# Side-chain changes in a minibinder against a hemerythrin domain-containing protein

Target, a hemerythrin domain-containing protein from Caulobacteraceae (possibly one domain of it): MAPSRAQVAETPDDLLSDPIAWLFAEHHRHRQFCDLMQRTSMATNYDEALLSWLLDFVVHELALHVLDEEEDLFPLMRARAQPEDDLDKVLTRLSGEHAKDLTRAAAVRRHLETCLRQQAPISRSNVRRRALESFAVQERSHLALENAVVLPIARLRLTERDLVELSNRLATRRGIARRPARRADPKIGAG

Starting 64-residue binder: MGKETVKIIFEAMIEMIEYKLANGIPTGRYIEEIKVALDIIEENGDKELYSKMSKVLDKVKAAN

Modelled complex:
């Protein structure tokens, strides 16, 4: 099947009432983006709309997600950490990975811009194909660690007040109005 | 990570995945998370939890 941006789901705004579930959904959306990027890197046809969409995502969405974690989630988790969580190493590693991701994203941005200028598919250049593949592989690994460890610990340790604060910060970064009409639903699951 | 925290979070992961397997809900998306969990459990030396998580990985692979 040809790569399509329909492969990447949208995260519902109303899920922000359960900000950990919202973050799981964002990780799923970003994982789907990584899959789409890998598939597009191997496609032989030139698809301007798809390349433009990938460019927009890598320029805007990754940076927003890094800020969600670096400015909002990780500081709250550090404040609530128990000694047995041993969080500092994991969060420090993930912060380092965020810096590397932004560097790789800048390179991916330049490759996508070049493909758009030349009206050429990514697969025509092994260097560009490998750069997109490497970004996607590394980002998937990064997201897996966050899903397996970070978000479950956040769900275990963050207080109701912390979750309200997190919800508000995530919404404010995106200009989304929040209303206190609903509590987080703990049974929504890890996905 | 400490042994108690590891046990709490990964037993919850097992329970969630087992529920989804039992109800025919796709689980292939969790393979990478399970592999991360196995690495961490191995470092902690919890052989019983490692065996449980390994069985979950096998079930997920067989189902997907």
């Amino acid at each position: 099947m040809a790569p399509s941006r329909a492969q990447v789901a949208e995260t519902p705004d109303d899920l922000l009432s359960d900000p950990i579930a919202w973050l799981f959904a964002e990780h799923h959306r970003h994982r789907q983006f990584c899959d789409l990027m890998q598939r597009t890197s191997m496609a032989t046809n030139y698809d301007e709309a798809l390349l433009s969409w990938l460019l927009d995502f890598v320029v805007h969405e990754l940076a927003l997600h890094v800020l969600d974690e670096e400015e909002d989630l990780f500081p709250l988790m550090r404040a609530r950490a128990q000694p047995e969580d041993d969080l500092d190493k994991v969060l420090t590693r993930l912060s380092g990975e965020h810096a590397k991701d932004l560097t790789r994203a800048a390179a991916v941005r330049r490759h996508l811009e070049t493909c758009l200028r030349q009206q050429a598919p990514i697969s025509r250049s092994n260097v560009r194909r490998r750069a997109l593949e490497s970004f996607a592989v590394q980002e998937r690994s990064h997201l897996a660690l966050e899903n397996a460890v970070v978000l479950p610990i956040a769900r275990l340790r963050l207080t109701e007040r912390d979750l309200v604060e997190l919800s508000n910060r995530l919404a404010t970064r995106r200009g989304i109005a929040r209303r206190p009409a609903r509590r987080a639903d703990p049974k929504i699951g890890a996905g | 990570m400490g042994k108690e925290t590891v046990k709490i979070i990964f037993e919850a992961m097992i329970e969630m995945i087992e529920y989804k397997l039992a109800n025919g809900i796709p689980t292939g998306r969790y393979i990478e998370e399970i592999k991360v969990a196995l690495d961490i459990i191995e470092e902690n030396g919890d052989k019983e939890l490692y065996s449980k998580m390994s069985k979950v990985l096998d079930k997920v692979k067989a189902a997907n």

The site lies on the target's helices, where a largely nonpolar patch (Ala144, Leu145, Ala148, Val149, Pro152, Ile153, Leu156) is flanked by Arg31, Arg140, Asn147, Glu84 and Asp85. The binder meets it with two helices, the loop between them and its N-terminus. All structures and all effects on binding are computed, not measured.

Each design alters the running best, initially the starting binder. Changed residues always belong to the binder, and their contact partners to the target.

## The two binder helices

Design 1 combines E4D, Y30L and E32M. Glu4 lies near the like-charged Glu84, Tyr30 has no stable contact, and Glu32 forms salt bridges with Arg31 and Arg140. The mutant is predicted to bind far less avidly than the running best. Met32 rests against Arg140 and Ser141, while Asp4 and Leu30 find no lasting partner. Losing the salt bridges may contribute, although no change is isolated.

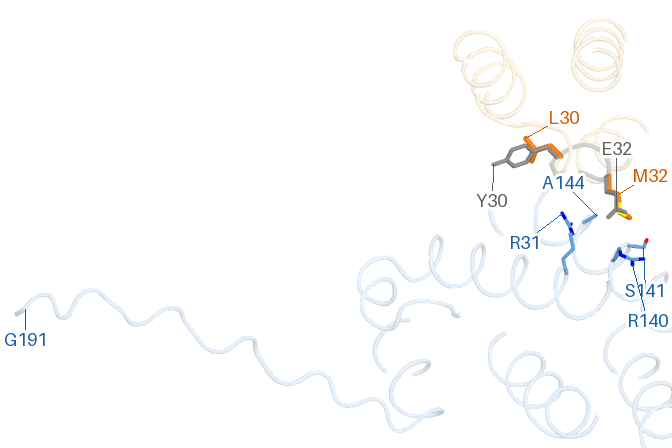
E32M and Y30L near target Arg31, Arg140 and Ser141, with old side chains gray, new ones orange and target residues blue. The close-ups each come from a single predicted structure, whose polar contacts are dashed; the description keeps to bonds found in a majority of the models.

Design 2 makes I8V, I9F and F10R in helix 1, where Ile8 contacts Leu156, Ile9 contacts Pro152 and Ile153, and Phe10 contacts Ala148. Predicted affinity stands far below that of the running best. No reliable binding arrangement emerges; added bulk and charge may both suit this nonpolar patch poorly.

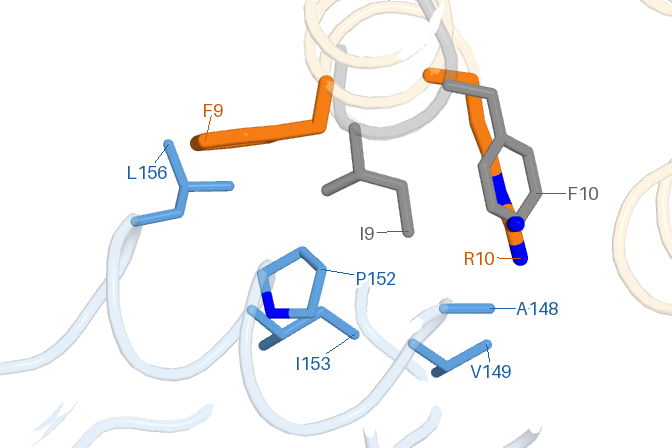
I9F and F10R, overlaid on the earlier pose, near target Ala148, Pro152 and Ile153.

Design 3 carries E33M alone. Glu33 forms a salt bridge with Arg31, hydrogen-bonds to Asn147 and lies against Ala144, Asn147 and Ala148. The variant shows sharply reduced binding in the model, and its placement is uncertain. Methionine has similar reach but no carboxylate, which suggests that the polar interactions matter.

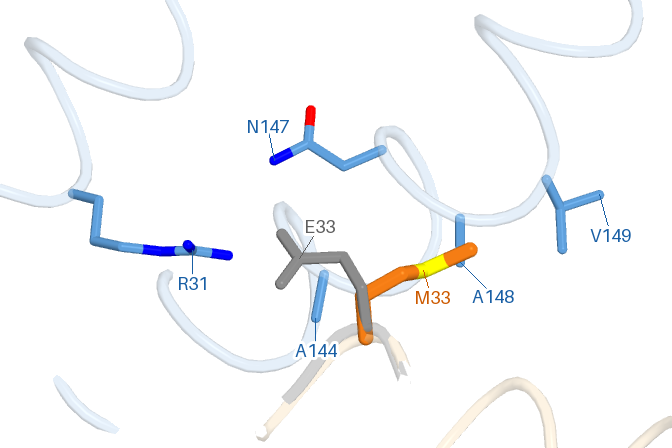
E33M, overlaid on the earlier pose, near target Arg31, Ala144 and Asn147.

Design 4 introduces E4L, I8L and E32T, replacing the acid near Glu84, the contact with Leu156 and the partner of Arg31 and Arg140. With these changes, computed binding appears greatly diminished. The binder cannot be placed with confidence, and any gain from easing repulsion at Glu84 is presumably outweighed.

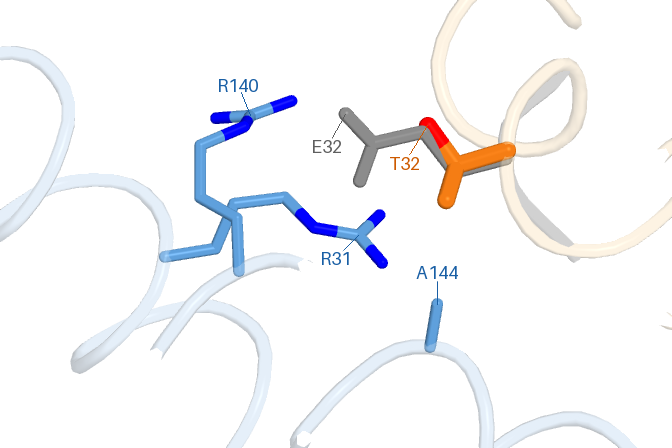
E32T, overlaid on the earlier pose, near target Arg31, Arg140 and Ala144.

## The connecting loop and helix 2

Design 5 makes Y30S, at a loop tyrosine without a lasting target contact. The variant is predicted to bind more strongly and becomes the running best. Ser30 sits against Arg31, and binder Gly28 gains a backbone hydrogen bond to that arginine. Binder Arg29 moves from His28 to Phe24, and Met1 gains Asp85, while Met13 loses Ala148 and Glu32 no longer forms its salt bridges. The smaller side chain may let the loop settle closer to the target.

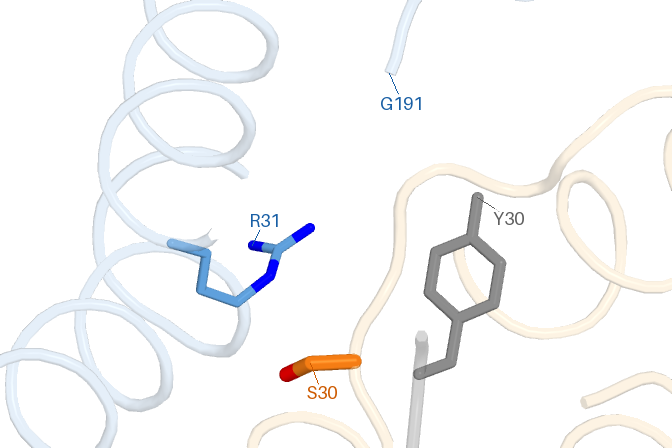
Y30S beside target Arg31.

Design 6 combines E4A, R29H and E32D. Glu4 neighbors Glu84, Arg29 lies on Phe24 and hydrogen-bonds to the Asn147 backbone, and Glu32 now only grazes Arg140 and Ala144. The expectation is that these changes weaken binding greatly. Ala4 and His29 hold no contacts, Asp32 remains marginal, and the bond from binder Gly28 to Arg31 disappears. Histidine may be too short to replace arginine, though it is not tested alone.

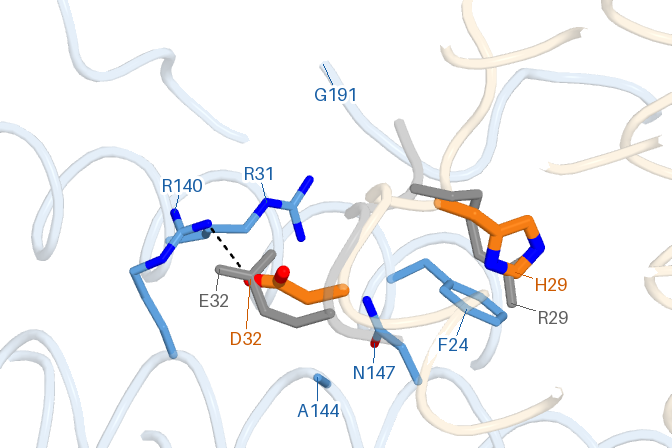
R29H and E32D near target Phe24, Arg31, Arg140 and Asn147.

Design 7 makes A37G, at a helix 2 residue that just brushes Ala148. The mutant is predicted to bind about as well as the running best and is not retained. Gly37 is equally peripheral, so the methyl group seems to add little.

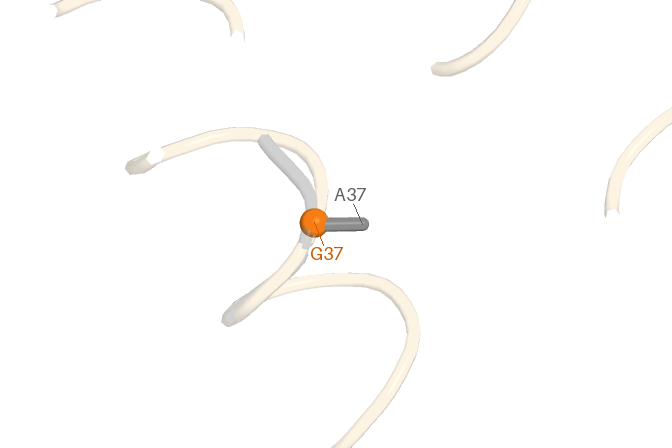
A37G, with no target residue close enough to draw.

## The N-terminus and helix 1

Design 8 carries M1D, replacing a methionine that lies against Asp85 and Val149. Modelled affinity falls far below that of the running best. Asp1 only skims Glu84. Binder Thr5 gains a hydrogen bond to the Glu84 backbone but leaves Ile153, and binder Ile8 leaves Leu156. A short acid probably both sacrifices nonpolar packing and is repelled by the target's acidic pair.

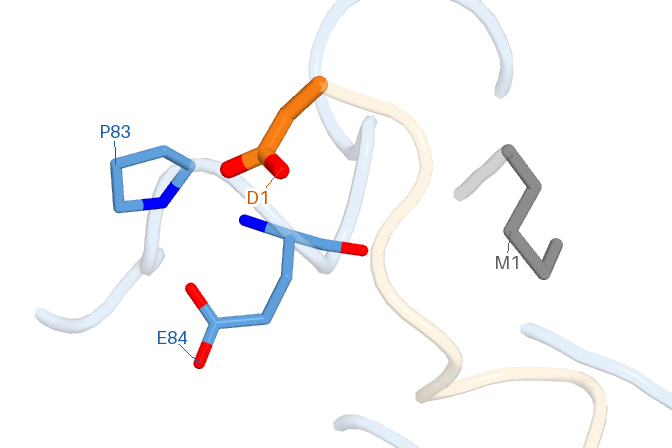
M1D near target Pro83 and Glu84, with the old binder overlaid on the new pose.

Design 9 introduces G2E, I8S and F10Y. Gly2 shares a backbone hydrogen bond with Glu84, Ile8 rests on Leu156, and Phe10 now lightly touches Ala148. The variant shows much reduced predicted binding. Glu2 keeps the backbone bond and presses against Glu84, Ser8 scarcely reaches Leu156, and Tyr10 hydrogen-bonds to the Ala148 backbone. Binder Met1 loses Val149, and Thr5 loses its bond to Asp85. Charge repulsion and poorer packing are plausible causes.

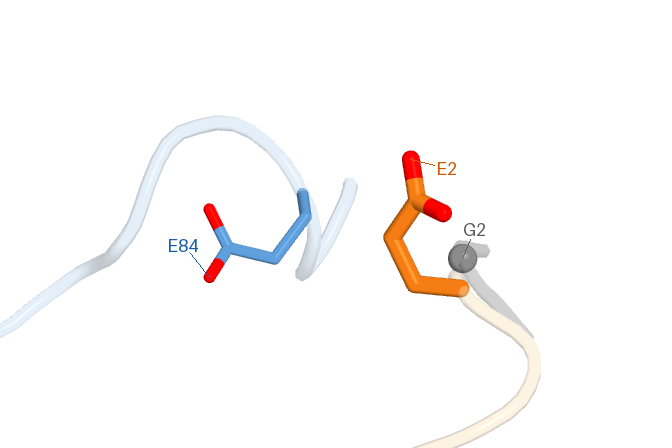
G2E beside target Glu84.

## Contacts with the arginines and the nonpolar patch

Design 10 makes E32D alone, where the glutamate grazes Arg140 and Ala144. With this change, computed binding appears essentially unaffected, and the running best stays. Asp32 makes the same faint contacts, which points to R29H or E4A as the likelier source of the loss in design 6.

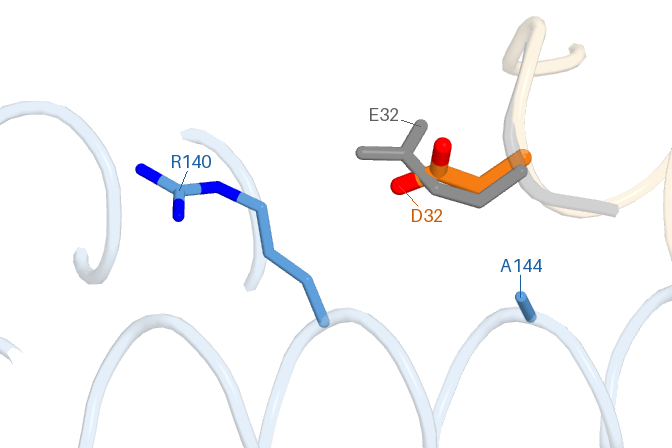
E32D near target Arg140 and Ala144.

Design 11 combines I9L, R29I and V36T. Ile9 covers Pro152 and Ile153, Arg29 engages Phe24 and Asn147, and Val36 lies on Ala144, Leu145 and Ala148. The variant is predicted to bind far less strongly, with no dependable pose. It alters a nonpolar shape, removes a hydrogen-bond donor and puts a hydroxyl against the patch; any of these could be responsible.

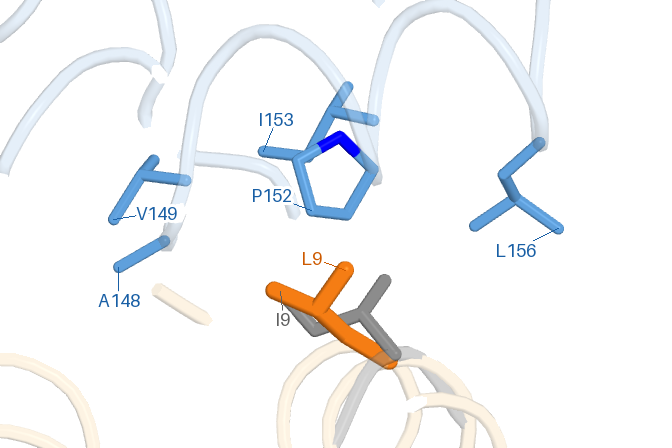
I9L, overlaid on the earlier pose, near target Pro152, Ile153 and Leu156.

Design 12 makes F10D, E32V and E33F. Phe10 and Glu32 touch the target lightly, whereas Glu33 engages Arg31, Ala144 and Asn147. These changes are expected to weaken binding severely. No trustworthy complex results, consistent with a need for the Glu33 carboxylate, although an acid near Ala148 could also be costly.

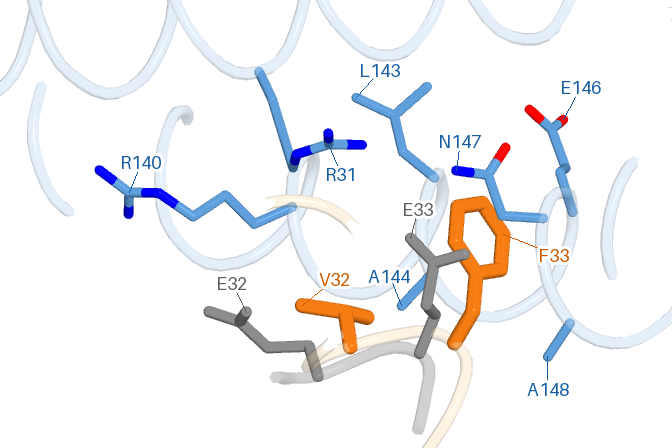
E33F and E32V, overlaid on the earlier pose, near target Arg31, Arg140 and Asn147.

Design 13 carries G28R, at the glycine whose backbone bonds to Arg31. The mutant is predicted to bind much less avidly than the running best. Arg28 finds no stable partner, binder Arg29 loses Phe24, and Ser30 loses Arg31. New contacts elsewhere, including binder Met13 on Ala148, do not compensate. The loop may need a conformation that glycine adopts more readily.

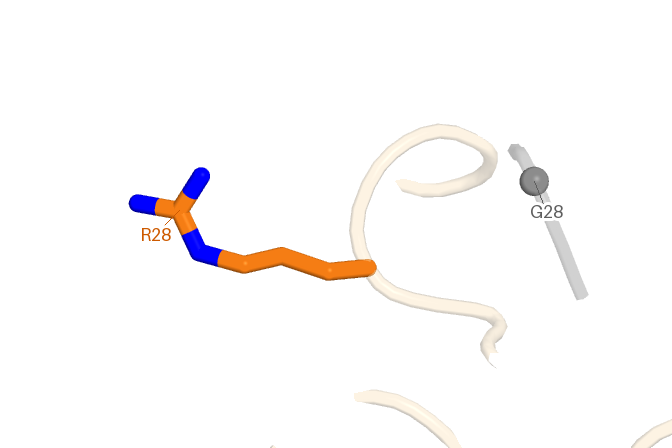
G28R, with the old binder overlaid on the new pose and no target residue close enough to draw.

Design 14 introduces K20Y, E33S and V36W. Lys20 has no lasting contact, Glu33 pairs with Arg31 and Asn147, and Val36 sits on Ala144, Leu145 and Ala148. Predicted affinity stands well below that of the running best, and the binder's position is unresolved. Serine cannot form the salt bridge, and tryptophan may overfill the valine's space.

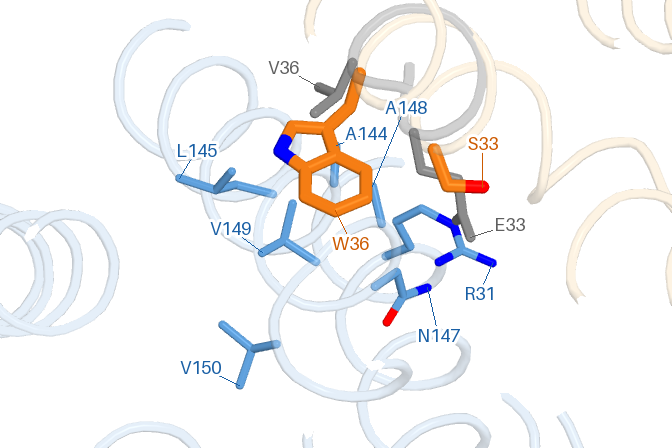
V36W and E33S, overlaid on the earlier pose, near target Arg31, Ala144, Asn147 and Ala148.

Design 15 makes I9W alone, at the contact with Pro152 and Ile153. The variant shows a large loss of modelled binding and no reliable pose. All three replacements of Ile9 occur in much poorer designs, suggesting a close steric fit, though only tryptophan is tested singly.

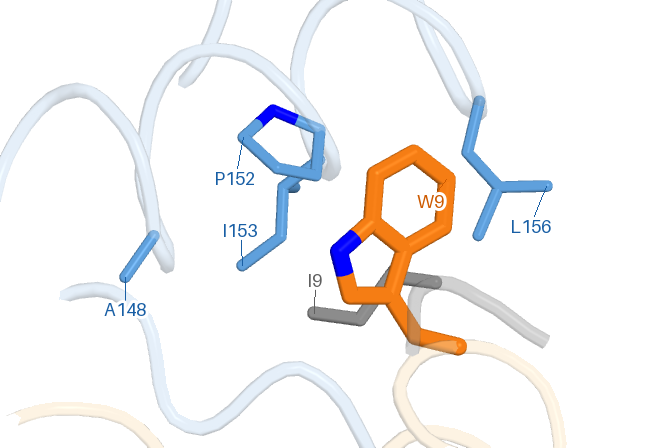
I9W near target Pro152, Ile153 and Leu156.

Design 16 combines T5K, G28I and V36Y. Thr5 hydrogen-bonds to Asp85 and touches Ile153, Gly28 bonds to Arg31, and Val36 rests on the nonpolar patch. With these changes, predicted binding appears strongly diminished. The model offers no firm placement. Each change enlarges a small contact residue, so crowding is a reasonable inference.

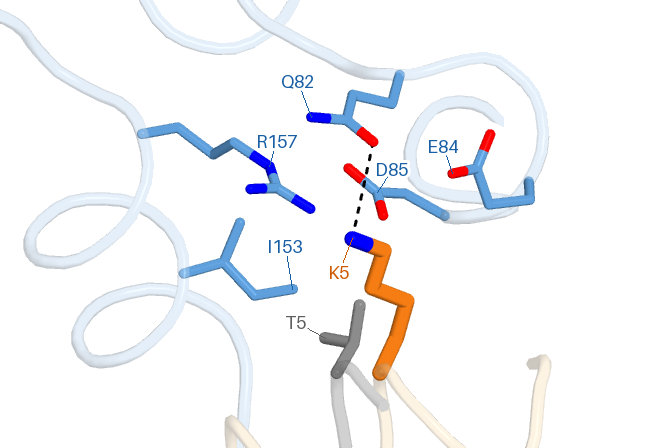
T5K near target Glu84, Asp85, Ile153 and Arg157.

## Helix 1 in and beyond the contact surface

Design 17 carries E18N, at a glutamate with no persistent target contact. The variant is predicted to bind about as strongly and is not retained. Asn18 also stays clear of the target, which probably explains the tolerance.

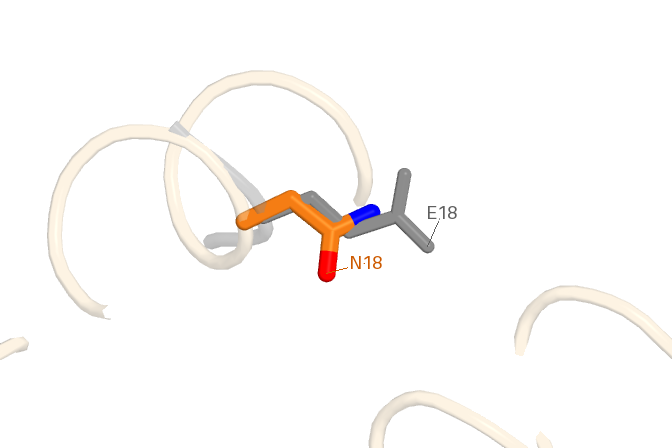
E18N, with no target residue close enough to draw.

Design 18 makes F10Y, A12K and E18N. Phe10 brushes Ala148, while Ala12 and Glu18 have no stable contacts. Together the changes are expected to strengthen binding, and all are carried forward. Tyr10 hydrogen-bonds to the Ala148 backbone; Lys12 and Asn18 remain unengaged. Binder Thr5 trades Asp85 and Ile153 for a hydrogen bond to Arg157, and Met1 leaves Val149. The tyrosine hydroxyl is a plausible contributor, but its effect is not separated from that of A12K, and the same bond does not rescue design 9.

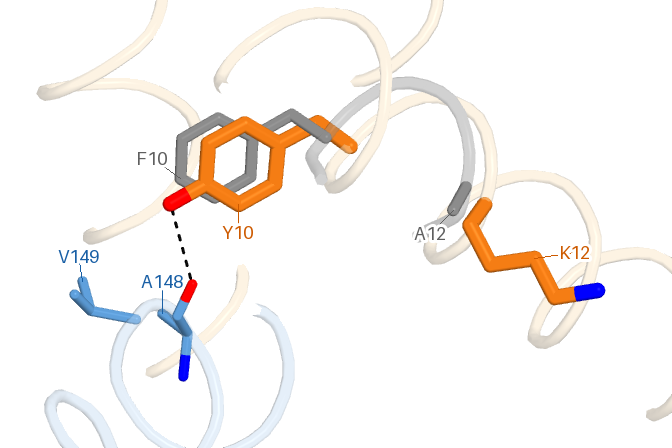
F10Y and A12K near target Ala148 and Val149.

## The resulting interface

Design 18 is the best overall, carrying Y30S, F10Y, A12K and E18N. Its interface is modelled with confidence, and its predicted binding is far better than that of the starting binder.

Final sequence: MGKETVKIIYEKMIEMINYKLANGIPTGRSIEEIKVALDIIEENGDKELYSKMSKVLDKVKAAN

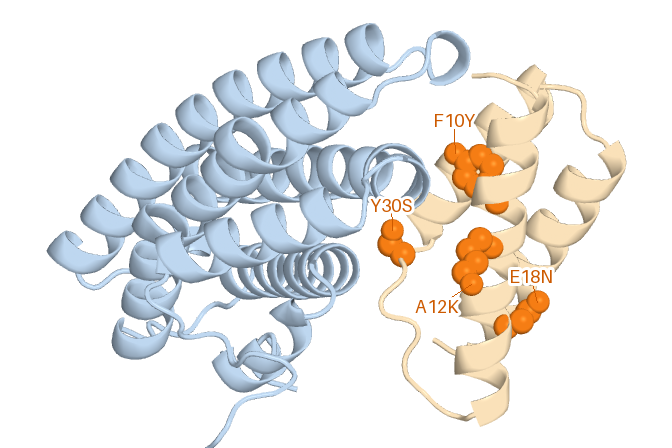
The final complex, with the target pale blue, the binder pale orange and side chains that differ from the start as orange spheres.

The predictions favor a binder that engages target Arg31 in several ways: a Glu33 carboxylate that also bonds to Asn147, the backbone of Gly28, and a small serine at position 30. Between the last two, a long Arg29 reaches Phe24. On the nonpolar patch they favor compact branched residues, Ile9 on Pro152 and Val36 on Ala148, with Tyr10 donating a hydrogen bond to the Ala148 backbone. At the N-terminus, nonpolar Met1 rests on Ile153, the Gly2 backbone bonds to Glu84, and Thr5 bonds to Glu84 and Arg157.

They disfavor an acid at position 1, tryptophan at 9, arginine at 28 and removal of the carboxylate at 33. Evidence from combined changes also argues, less firmly, against an acid at position 2 and large aromatics at 36. Modest changes at positions 18, 32 and 37 appear tolerated.